# Editing a nanobody against a RidA family protein

The target was a RidA family protein from Betaproteobacteria: MGVVAPGSRLVFVAGQGGETEDGRLPPDFSGQARQALANLCVALAAAGAEPADVVKLTVLIVDHDETRLRVLGEALDRVWGAAMKPTCTLIPVPRLALDGMLFEVEALAALPA

The starting nanobody, numbered sequentially along its chain: QVQLVESGGGLVQAGGSLRLSCAASGRTTSIIVTGWFRQAPGKEREIVGAINNILDDTYYADSVRGRVTISRDYAQNTVYLQMNSLKPEDTAVYYCAAGTEYDRELVPDPSHYAYWGQGTQVTVSS

Here is the predicted structure of the unmutated complex.
Amino acid sequence: MGVVAPGSRLVFVAGQGGETEDGRLPPDFSGQARQALANLCVALAAAGAEPADVVKLTVLIVDHDETRLRVLGEALDRVWGAAMKPTCTLIPVPRLALDGMLFEVEALAALPA
Amino acid sequence: QVQLVESGGGLVQAGGSLRLSCAASGRTTSIIVTGWFRQAPGKEREIVGAINNILDDTYYADSVRGRVTISRDYAQNTVYLQMNSLKPEDTAVYYCAAGTEYDRELVPDPSHYAYWGQGTQVTVSS
């Protein structure tokens, strides 16, 4: 459960795909998931936030199965480490915006006033 | 605010091994890159290696390539530097550093890192 205190500043982070700095996608699901979370961390930092400030994740996965669920869990463990993970909804989808995209994550974070 | 504490330094004979630990506390989810640096007396602080905390990609300086390995324990917020085949020229104070941004070209640059530990002495005798 995530609870936001009154007066909080809300940060809405648009969906992040697994594109590297040069706009290319890693060929495998695990690489895209890791890169998408790295891109999320960059976006959060630009707003003065960090993963610990995230209250909700929404994850979109092409060709979801339980192997990909485990890969997601490992990727979240890398980012949150010992911290409590945010609430998360995983939505299997037929495809994402660009050809070859397998993973997308968006986030809602809350910062103190 | 991130605090870093190094441990595992000491005296070792040439050819030996040591494992250094860097324990992070505070706002640890803000850390994107963890680097190991060293500074010998009269020399500038230099990169040993680094890890991208999200991607687990590693970087190693040429002077230590093949002799060091960096790894992470996520649950403990700890980064390790395993050093093997140690040489007298590896004698230095070793520092753990953390950055909140990642740029592969700036990994060797100490100014890329916002947080620093106190350092741990490694002495390699001949």

All structures and binding effects described here came from computation rather than measurement.

1. Engineered into the starting nanobody, Ile54Val, Glu101Pro and Glu105Gly tightened predicted binding. In CDR2, Ile54 had rested against the target's helical residues Ala38, Cys41 and Val79. The smaller valine kept Ala38 and Val79 but traded Cys41 for Leu37, while the binder's Asp56 settled against the target's Arg78. Neither CDR3 position made lasting contact before or after. No edit could be credited alone, and all three passed into the parent sequence, the best design so far.

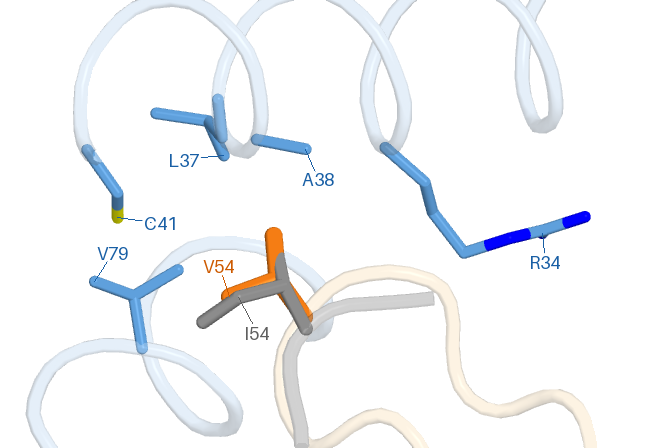
Ile54Val beside the target's Leu37, Ala38, Cys41 and Val79, with the old side chain gray, the new one orange and target residues blue. Dashes in these pictures mark polar contacts in a single prediction; the text counts only contacts that most of the models share.

2. For the Thr29Ser variant, binding probably deteriorated sharply. In CDR1, Thr29 had hydrogen-bonded to the target's Glu50 and the backbone of Ala52, while nestling against Pro51, Ala52 and Trp80. Serine gave no reliable bound structure. Since it retains the hydroxyl, the missing methyl group may have been needed to fill this spot or orient those bonds.

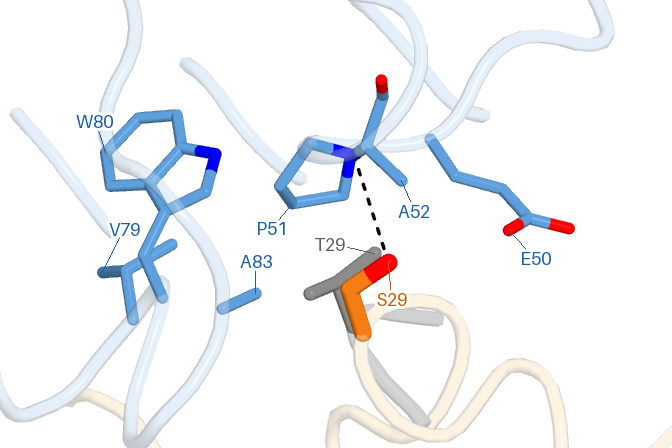
Thr29Ser near the target's Glu50, Pro51, Ala52 and Trp80.

3. Computationally, the binder carrying Leu106Glu and Pro108Gly bound more favorably than the parent sequence. Neither CDR3 position held onto the target, before or after. Nearby, however, the binder's Pro101 and Tyr102 now reached the target's Ala45, and Tyr102 hydrogen-bonded to its backbone. The pair may have let the loop settle differently, and both edits were kept.

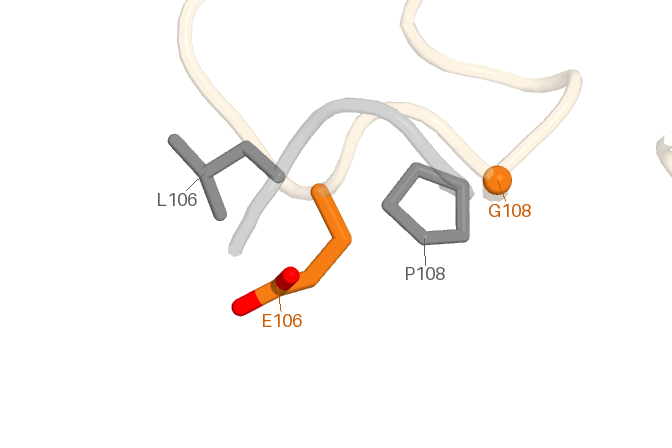
Leu106Glu and Pro108Gly, with no target residue close enough to be drawn.

4. With Val54Tyr, the binder likely ranked far below the parent sequence. Valine had fitted among the target's Leu37, Ala38 and Val79, whereas tyrosine left the complex without a dependable model. A large ring with a polar tip was probably too much for this small nonpolar patch.

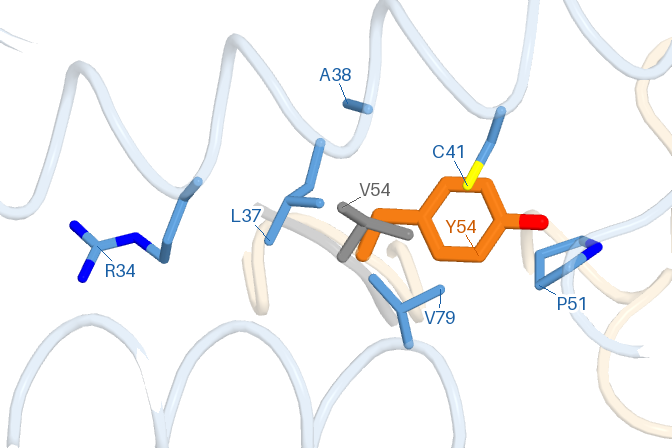
Val54Tyr among the target's Leu37, Ala38, Cys41 and Val79.

5. Together, Ile32Leu, Val54Ile and Asp57Thr greatly weakened predicted binding. Position 32 in CDR1 went from grazing the target's Cys41 to lying against Ala38. Ile54 gave up Leu37 but reached Cys41 and Arg34, and position 57 stayed clear. Despite other new contacts, including a salt bridge from the binder's Asp56 to Arg34, its framework residues Arg72 and Tyr74 lost hydrogen bonds to the target backbone at Arg78 and Ala82. The binder may have shifted, though no single edit could be blamed.

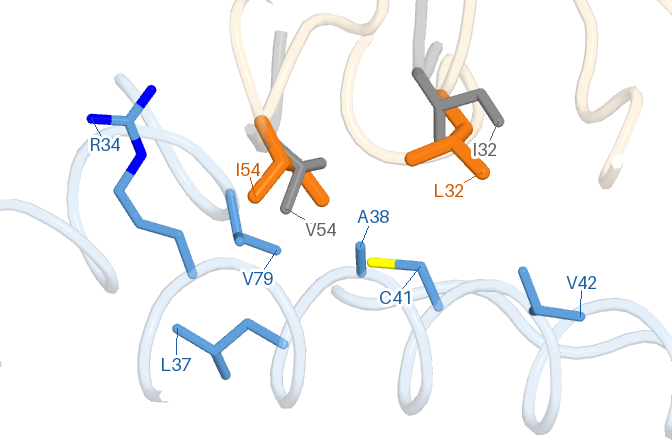
Val54Ile and Ile32Leu near the target's Arg34, Ala38, Cys41 and Val79.

6. Introduced into the parent sequence, Arg27His and Leu55Thr severely loosened modelled binding. In CDR1, Arg27 had formed salt bridges with the target's Glu50 and Asp53. In CDR2, Leu55 had lain along the target's Arg34, Gln35 and Ala38, with its backbone hydrogen-bonded to Arg34. No convincing complex emerged. Losing either the positive charge or leucine's nonpolar reach could have been responsible.

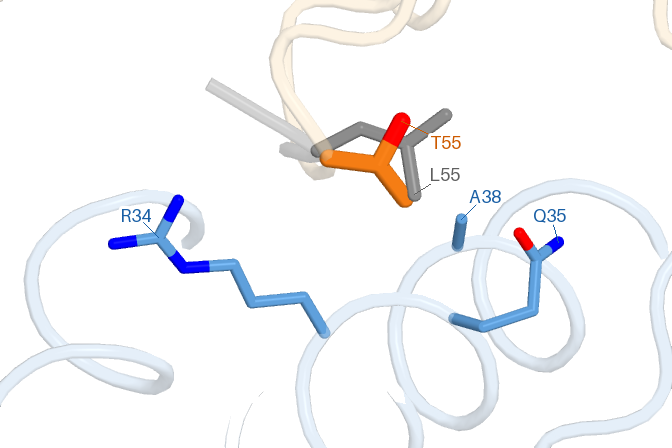
Leu55Thr beside the target's Arg34, Gln35 and Ala38.

7. For the variant with Thr29Ser, Leu55Phe and Asp56Ala, binding probably fell off steeply, and its placement on the target was uncertain. The edits removed the threonine methyl, put a ring where leucine had met the target's Arg34 helix, and deleted the charge that paired with the target's Arg78. Thr29Ser had been very costly alone, so little could be learned about the other two.

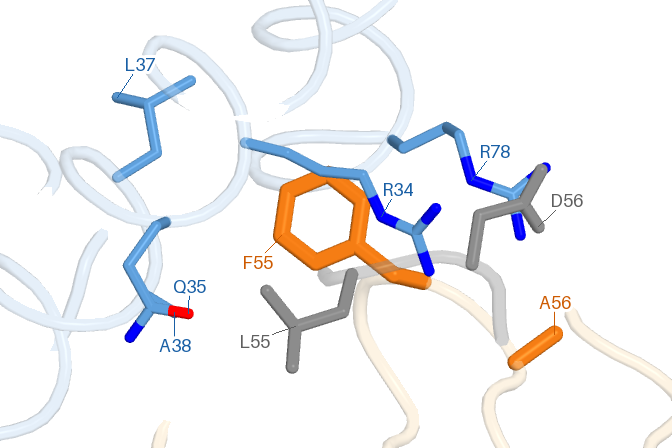
Leu55Phe and Asp56Ala near the target's Arg34, Gln35, Ala38 and Arg78.

8. In the calculations, the binder carrying Val54Phe bound far less favorably than the parent sequence. As with tyrosine, valine's fit against the target's Leu37, Ala38 and Val79 gave way to an unresolved binding mode. Phenylalanine has no hydroxyl, which pointed to aromatic bulk as the shared problem.

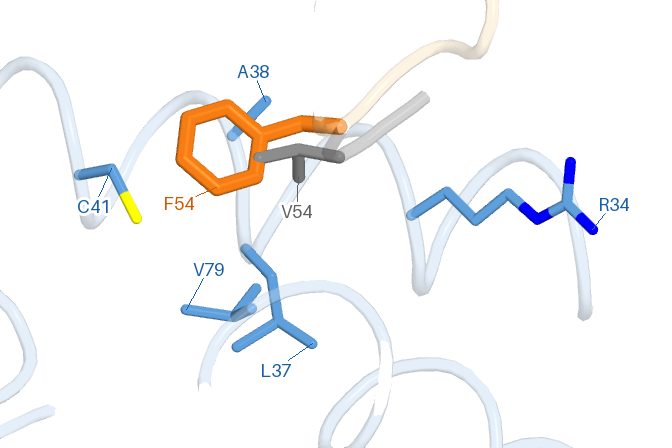
Val54Phe among the target's Leu37, Ala38, Cys41 and Val79.

9. With Ser30Lys and Val54Ile, the binder likely ranked below the parent sequence. In CDR1, Lys30 preserved serine's backbone hydrogen bond and side-by-side contact with the target's Glu50, but added no salt bridge. Ile54 touched the same target residues as valine. These contacts did not explain the decline.

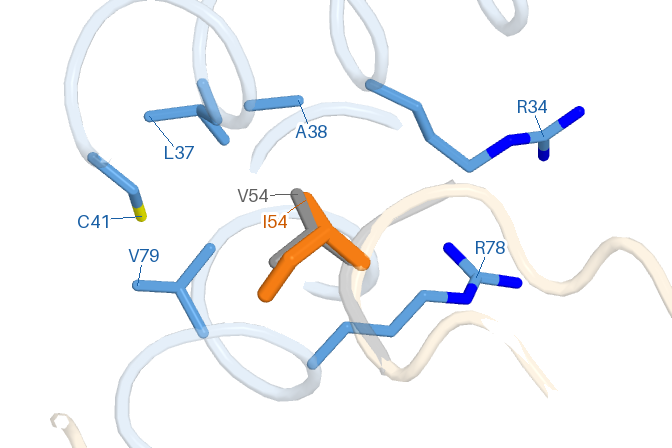
Val54Ile beside the target's Leu37, Ala38 and Val79.

10. Asn52His strengthened predicted binding. In CDR2, the asparagine had made no persistent contact, and histidine only brushed the target's Ala38. Its ring may have filled out the edge of the interface or steadied the loop, but so light a touch was not a full explanation. His52 joined the parent sequence.

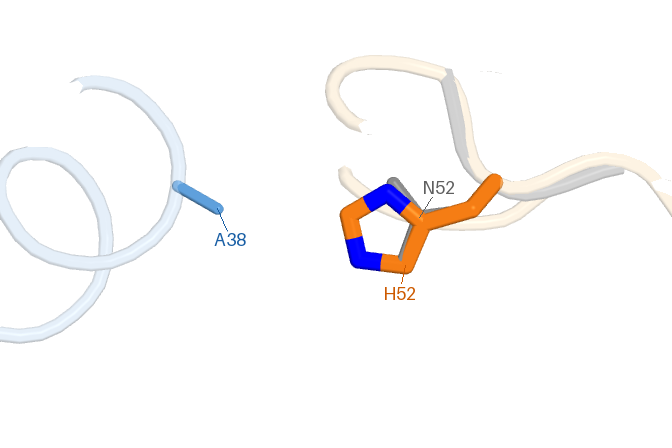
Asn52His near the target's Ala38.

11. Built into the parent sequence, Thr29Met loosened predicted binding considerably. Methionine still touched the target's Pro51, Ala52 and Trp80, but the hydrogen bonds to Glu50 and Ala52 vanished. The binder also lost Arg27's salt bridge to Asp53, Ser30's close fit against Glu50 and Tyr74's backbone bond to Ala82. Taken with serine, this suggested that the site needed both threonine's hydroxyl and its compact, branched shape.

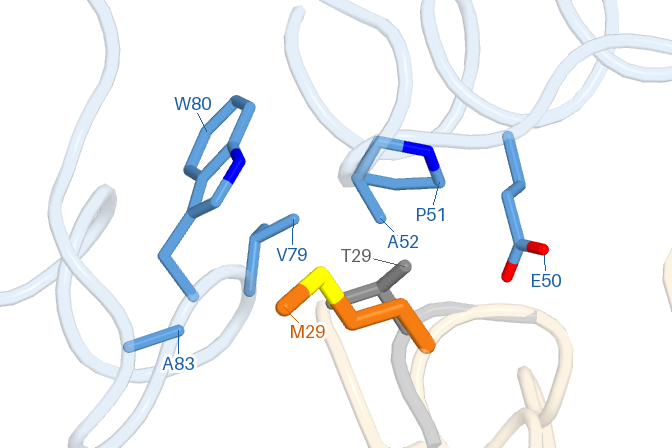
Thr29Met near the target's Glu50, Pro51, Ala52 and Trp80.

12. For the variant combining Thr29Met, Leu55Gly and Asp57Thr, binding probably worsened greatly. No trustworthy complex was obtained. Besides removing the hydroxyl at position 29, the edits stripped away the leucine side chain that had covered the target's Gln35 and Ala38. That may have compounded the damage, although methionine alone had already caused a large drop.

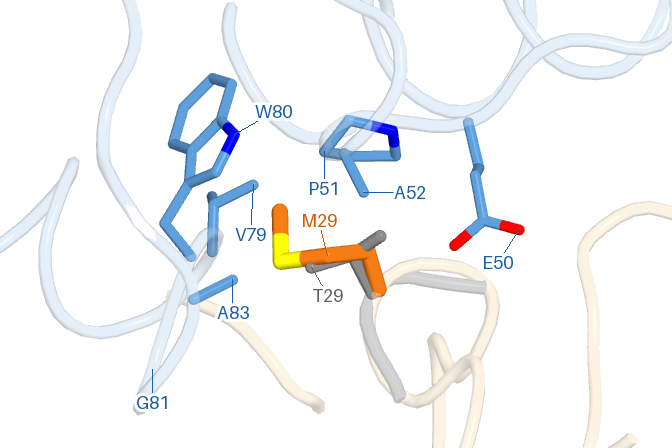
Thr29Met, with the variant laid onto the earlier design's pose, near the target's Glu50, Pro51, Ala52 and Trp80.

13. Computationally, the binder carrying Leu55Asp bound much less favorably than the parent sequence and could not be placed with confidence. An acid near the target's Arg34 might seem attractive, but leucine had also rested on Gln35 and Ala38. This stretch of helix apparently preferred nonpolar cover to a short, charged group that is costly to take out of water.

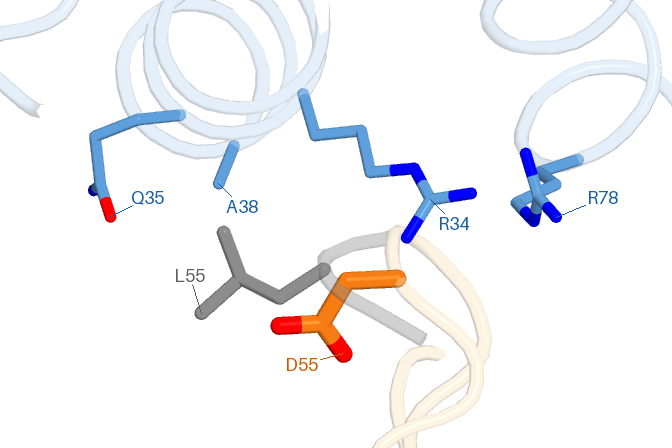
Leu55Asp beside the target's Arg34, Gln35, Ala38 and Arg78.

14. With Asp57Asn, the binder likely ranked alongside the parent sequence. Neither side chain at this CDR2 position engaged the target consistently, so its charge seemed to matter little. The parent sequence kept Asp57.

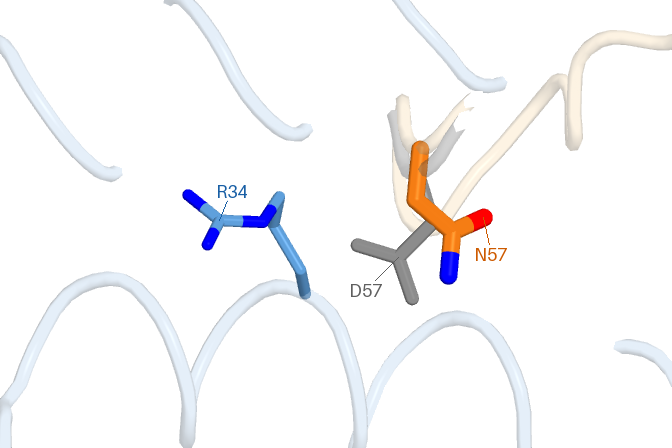
Asp57Asn near the target's Arg34.

15. Arg27Tyr drastically weakened modelled binding, leaving no credible bound arrangement. Arginine had stretched along the target's Glu50 and paired with both that residue and Asp53. Tyrosine can donate a hydrogen bond but has no positive charge, and it was probably a poor match for this acidic patch.

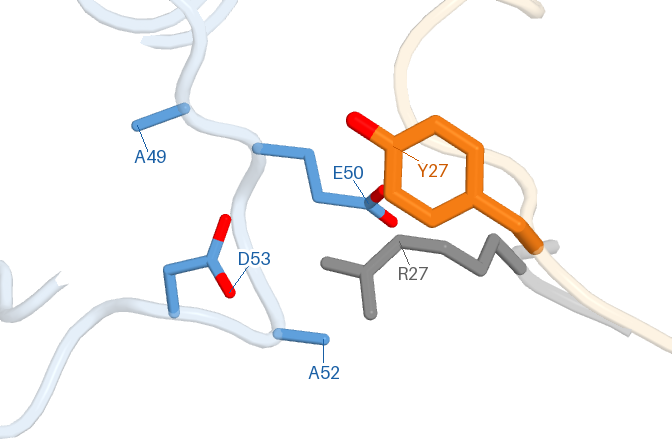
Arg27Tyr, with the variant laid onto the earlier design's pose, near the target's Glu50, Ala52 and Asp53.

16. Placed in the parent sequence, Tyr102Lys loosened predicted binding. Tyrosine had leaned on the target's Ala45 and hydrogen-bonded to its backbone, whereas lysine found no stable partner. The binder's Pro101 also left Val42 and Ala45, and its framework Asn77 lost a hydrogen bond to the backbone of Ala82. Its Ile32 moved closer to Cys41, evidently without compensating. The aromatic residue probably helped hold CDR3 against the helix.

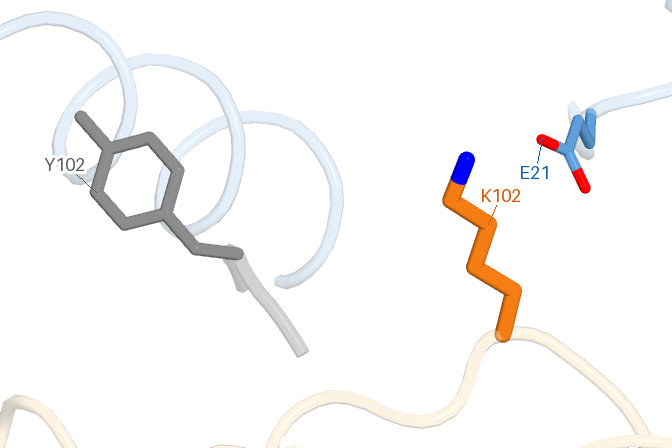
Tyr102Lys, with the old binder laid onto the new pose, near the target's Glu21.

17. For the variant with Ile32Arg and Arg104Gly, binding probably deteriorated a great deal. Ile32 had skimmed the target's Ala38 and Cys41, and arginine instead skimmed Val42 and Ala45. Gly104 lost the CDR3 salt bridge to the target's Glu21. The binder's Pro101 also came away from Val42 and Ala45, and Tyr102 lost its hydrogen bond. A bulky charge may have displaced CDR3, or the loop may have lost a tether, but the two effects were not separated.

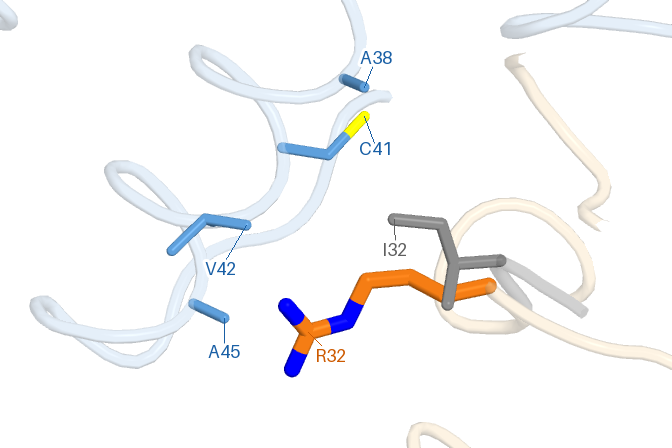
Ile32Arg near the target's Ala38, Cys41, Val42 and Ala45.

18. As modelled, the binder carrying Arg27His and Pro101Leu bound less favorably than the parent sequence. His27 still touched and hydrogen-bonded to the target's Glu50, but the salt bridges were gone. Proline had sat against the target's Cys41, Val42 and Ala45, and leucine held none of them. The binder's Tyr102 and Arg104 also let go of Ala45 and Glu21, although Ile32 drew nearer to Cys41. Either edit could have contributed.

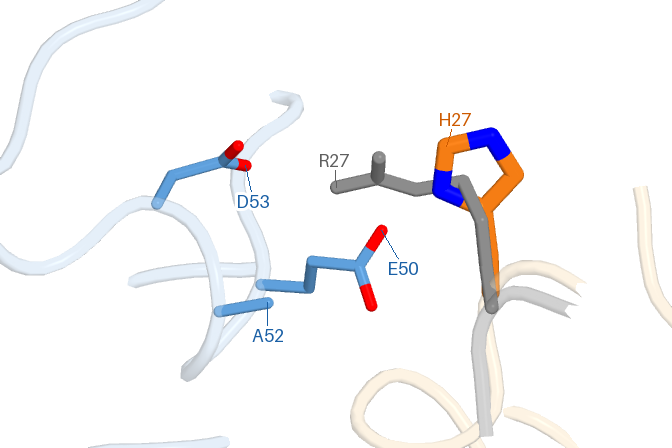
Arg27His beside the target's Glu50, Ala52 and Asp53.

19. With Pro101Leu and Glu106Leu, the binder likely ranked below the parent sequence. Position 106 remained out of contact, while Leu101 again left the target's Cys41, Val42 and Ala45, and the binder's Tyr102 again lost Ala45. The repeated pattern suggested that proline's rigid ring helped shape the loop, although Pro101Leu was never tested alone.

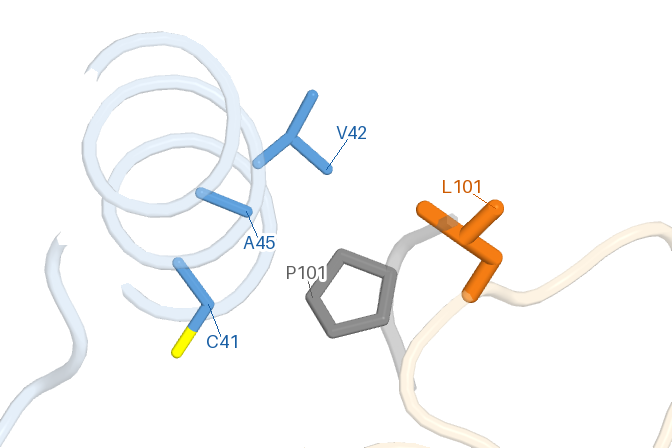
Pro101Leu near the target's Cys41, Val42 and Ala45.

The best design overall was variant 10, carrying Asn52His, Ile54Val, Glu101Pro, Glu105Gly, Leu106Glu and Pro108Gly. It was predicted to bind far better than the starting nanobody, with a confidently modelled interface.

Its sequence was: QVQLVESGGGLVQAGGSLRLSCAASGRTTSIIVTGWFRQAPGKEREIVGAIHNVLDDTYYADSVRGRVTISRDYAQNTVYLQMNSLKPEDTAVYYCAAGTPYDRGEVGDPSHYAYWGQGTQVTVSS

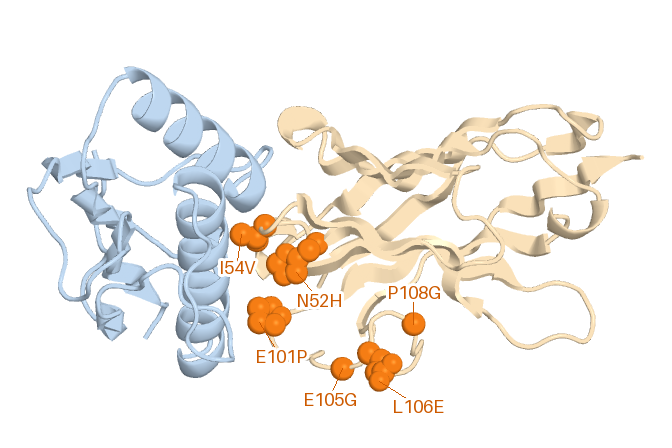
The whole final complex, with the target pale blue, the binder pale orange and side chains that differ from the start shown as orange spheres.

So what did this target want from a binder? In CDR1, the predictions favored a long positive side chain, Arg27, facing the target's Glu50 and Asp53. They also favored Thr29, which combined hydrogen bonding with a close fit against the target's Pro51, Ala52 and Trp80. The binder's Ser30 added a backbone bond to Glu50.

In CDR2, they favored a small branched hydrophobe at position 54 against the target's Leu37, Ala38 and Val79, leucine at 55 along the Arg34 helix, and histidine at 52. The binder's Asp56 paired with the target's Arg78, while framework residues Arg72, Tyr74 and Asn77 bonded to the target backbone at Arg78 and Ala82, though none was tested alone.

In CDR3, the favored designs laid Pro101 and an aromatic Tyr102 on the helix bearing the target's Ala45, with Arg104 reaching its Glu21. That arrangement seemed sensitive to loop residues that never touched the target themselves.

The predictions argued against aromatic rings at binder position 54, aspartate at 55, tyrosine at 27, lysine at 102, and either trimming Thr29 to serine or lengthening it to methionine. Combinations that pulled CDR3 off the helix or broke the framework's hydrogen bonds were also disfavored.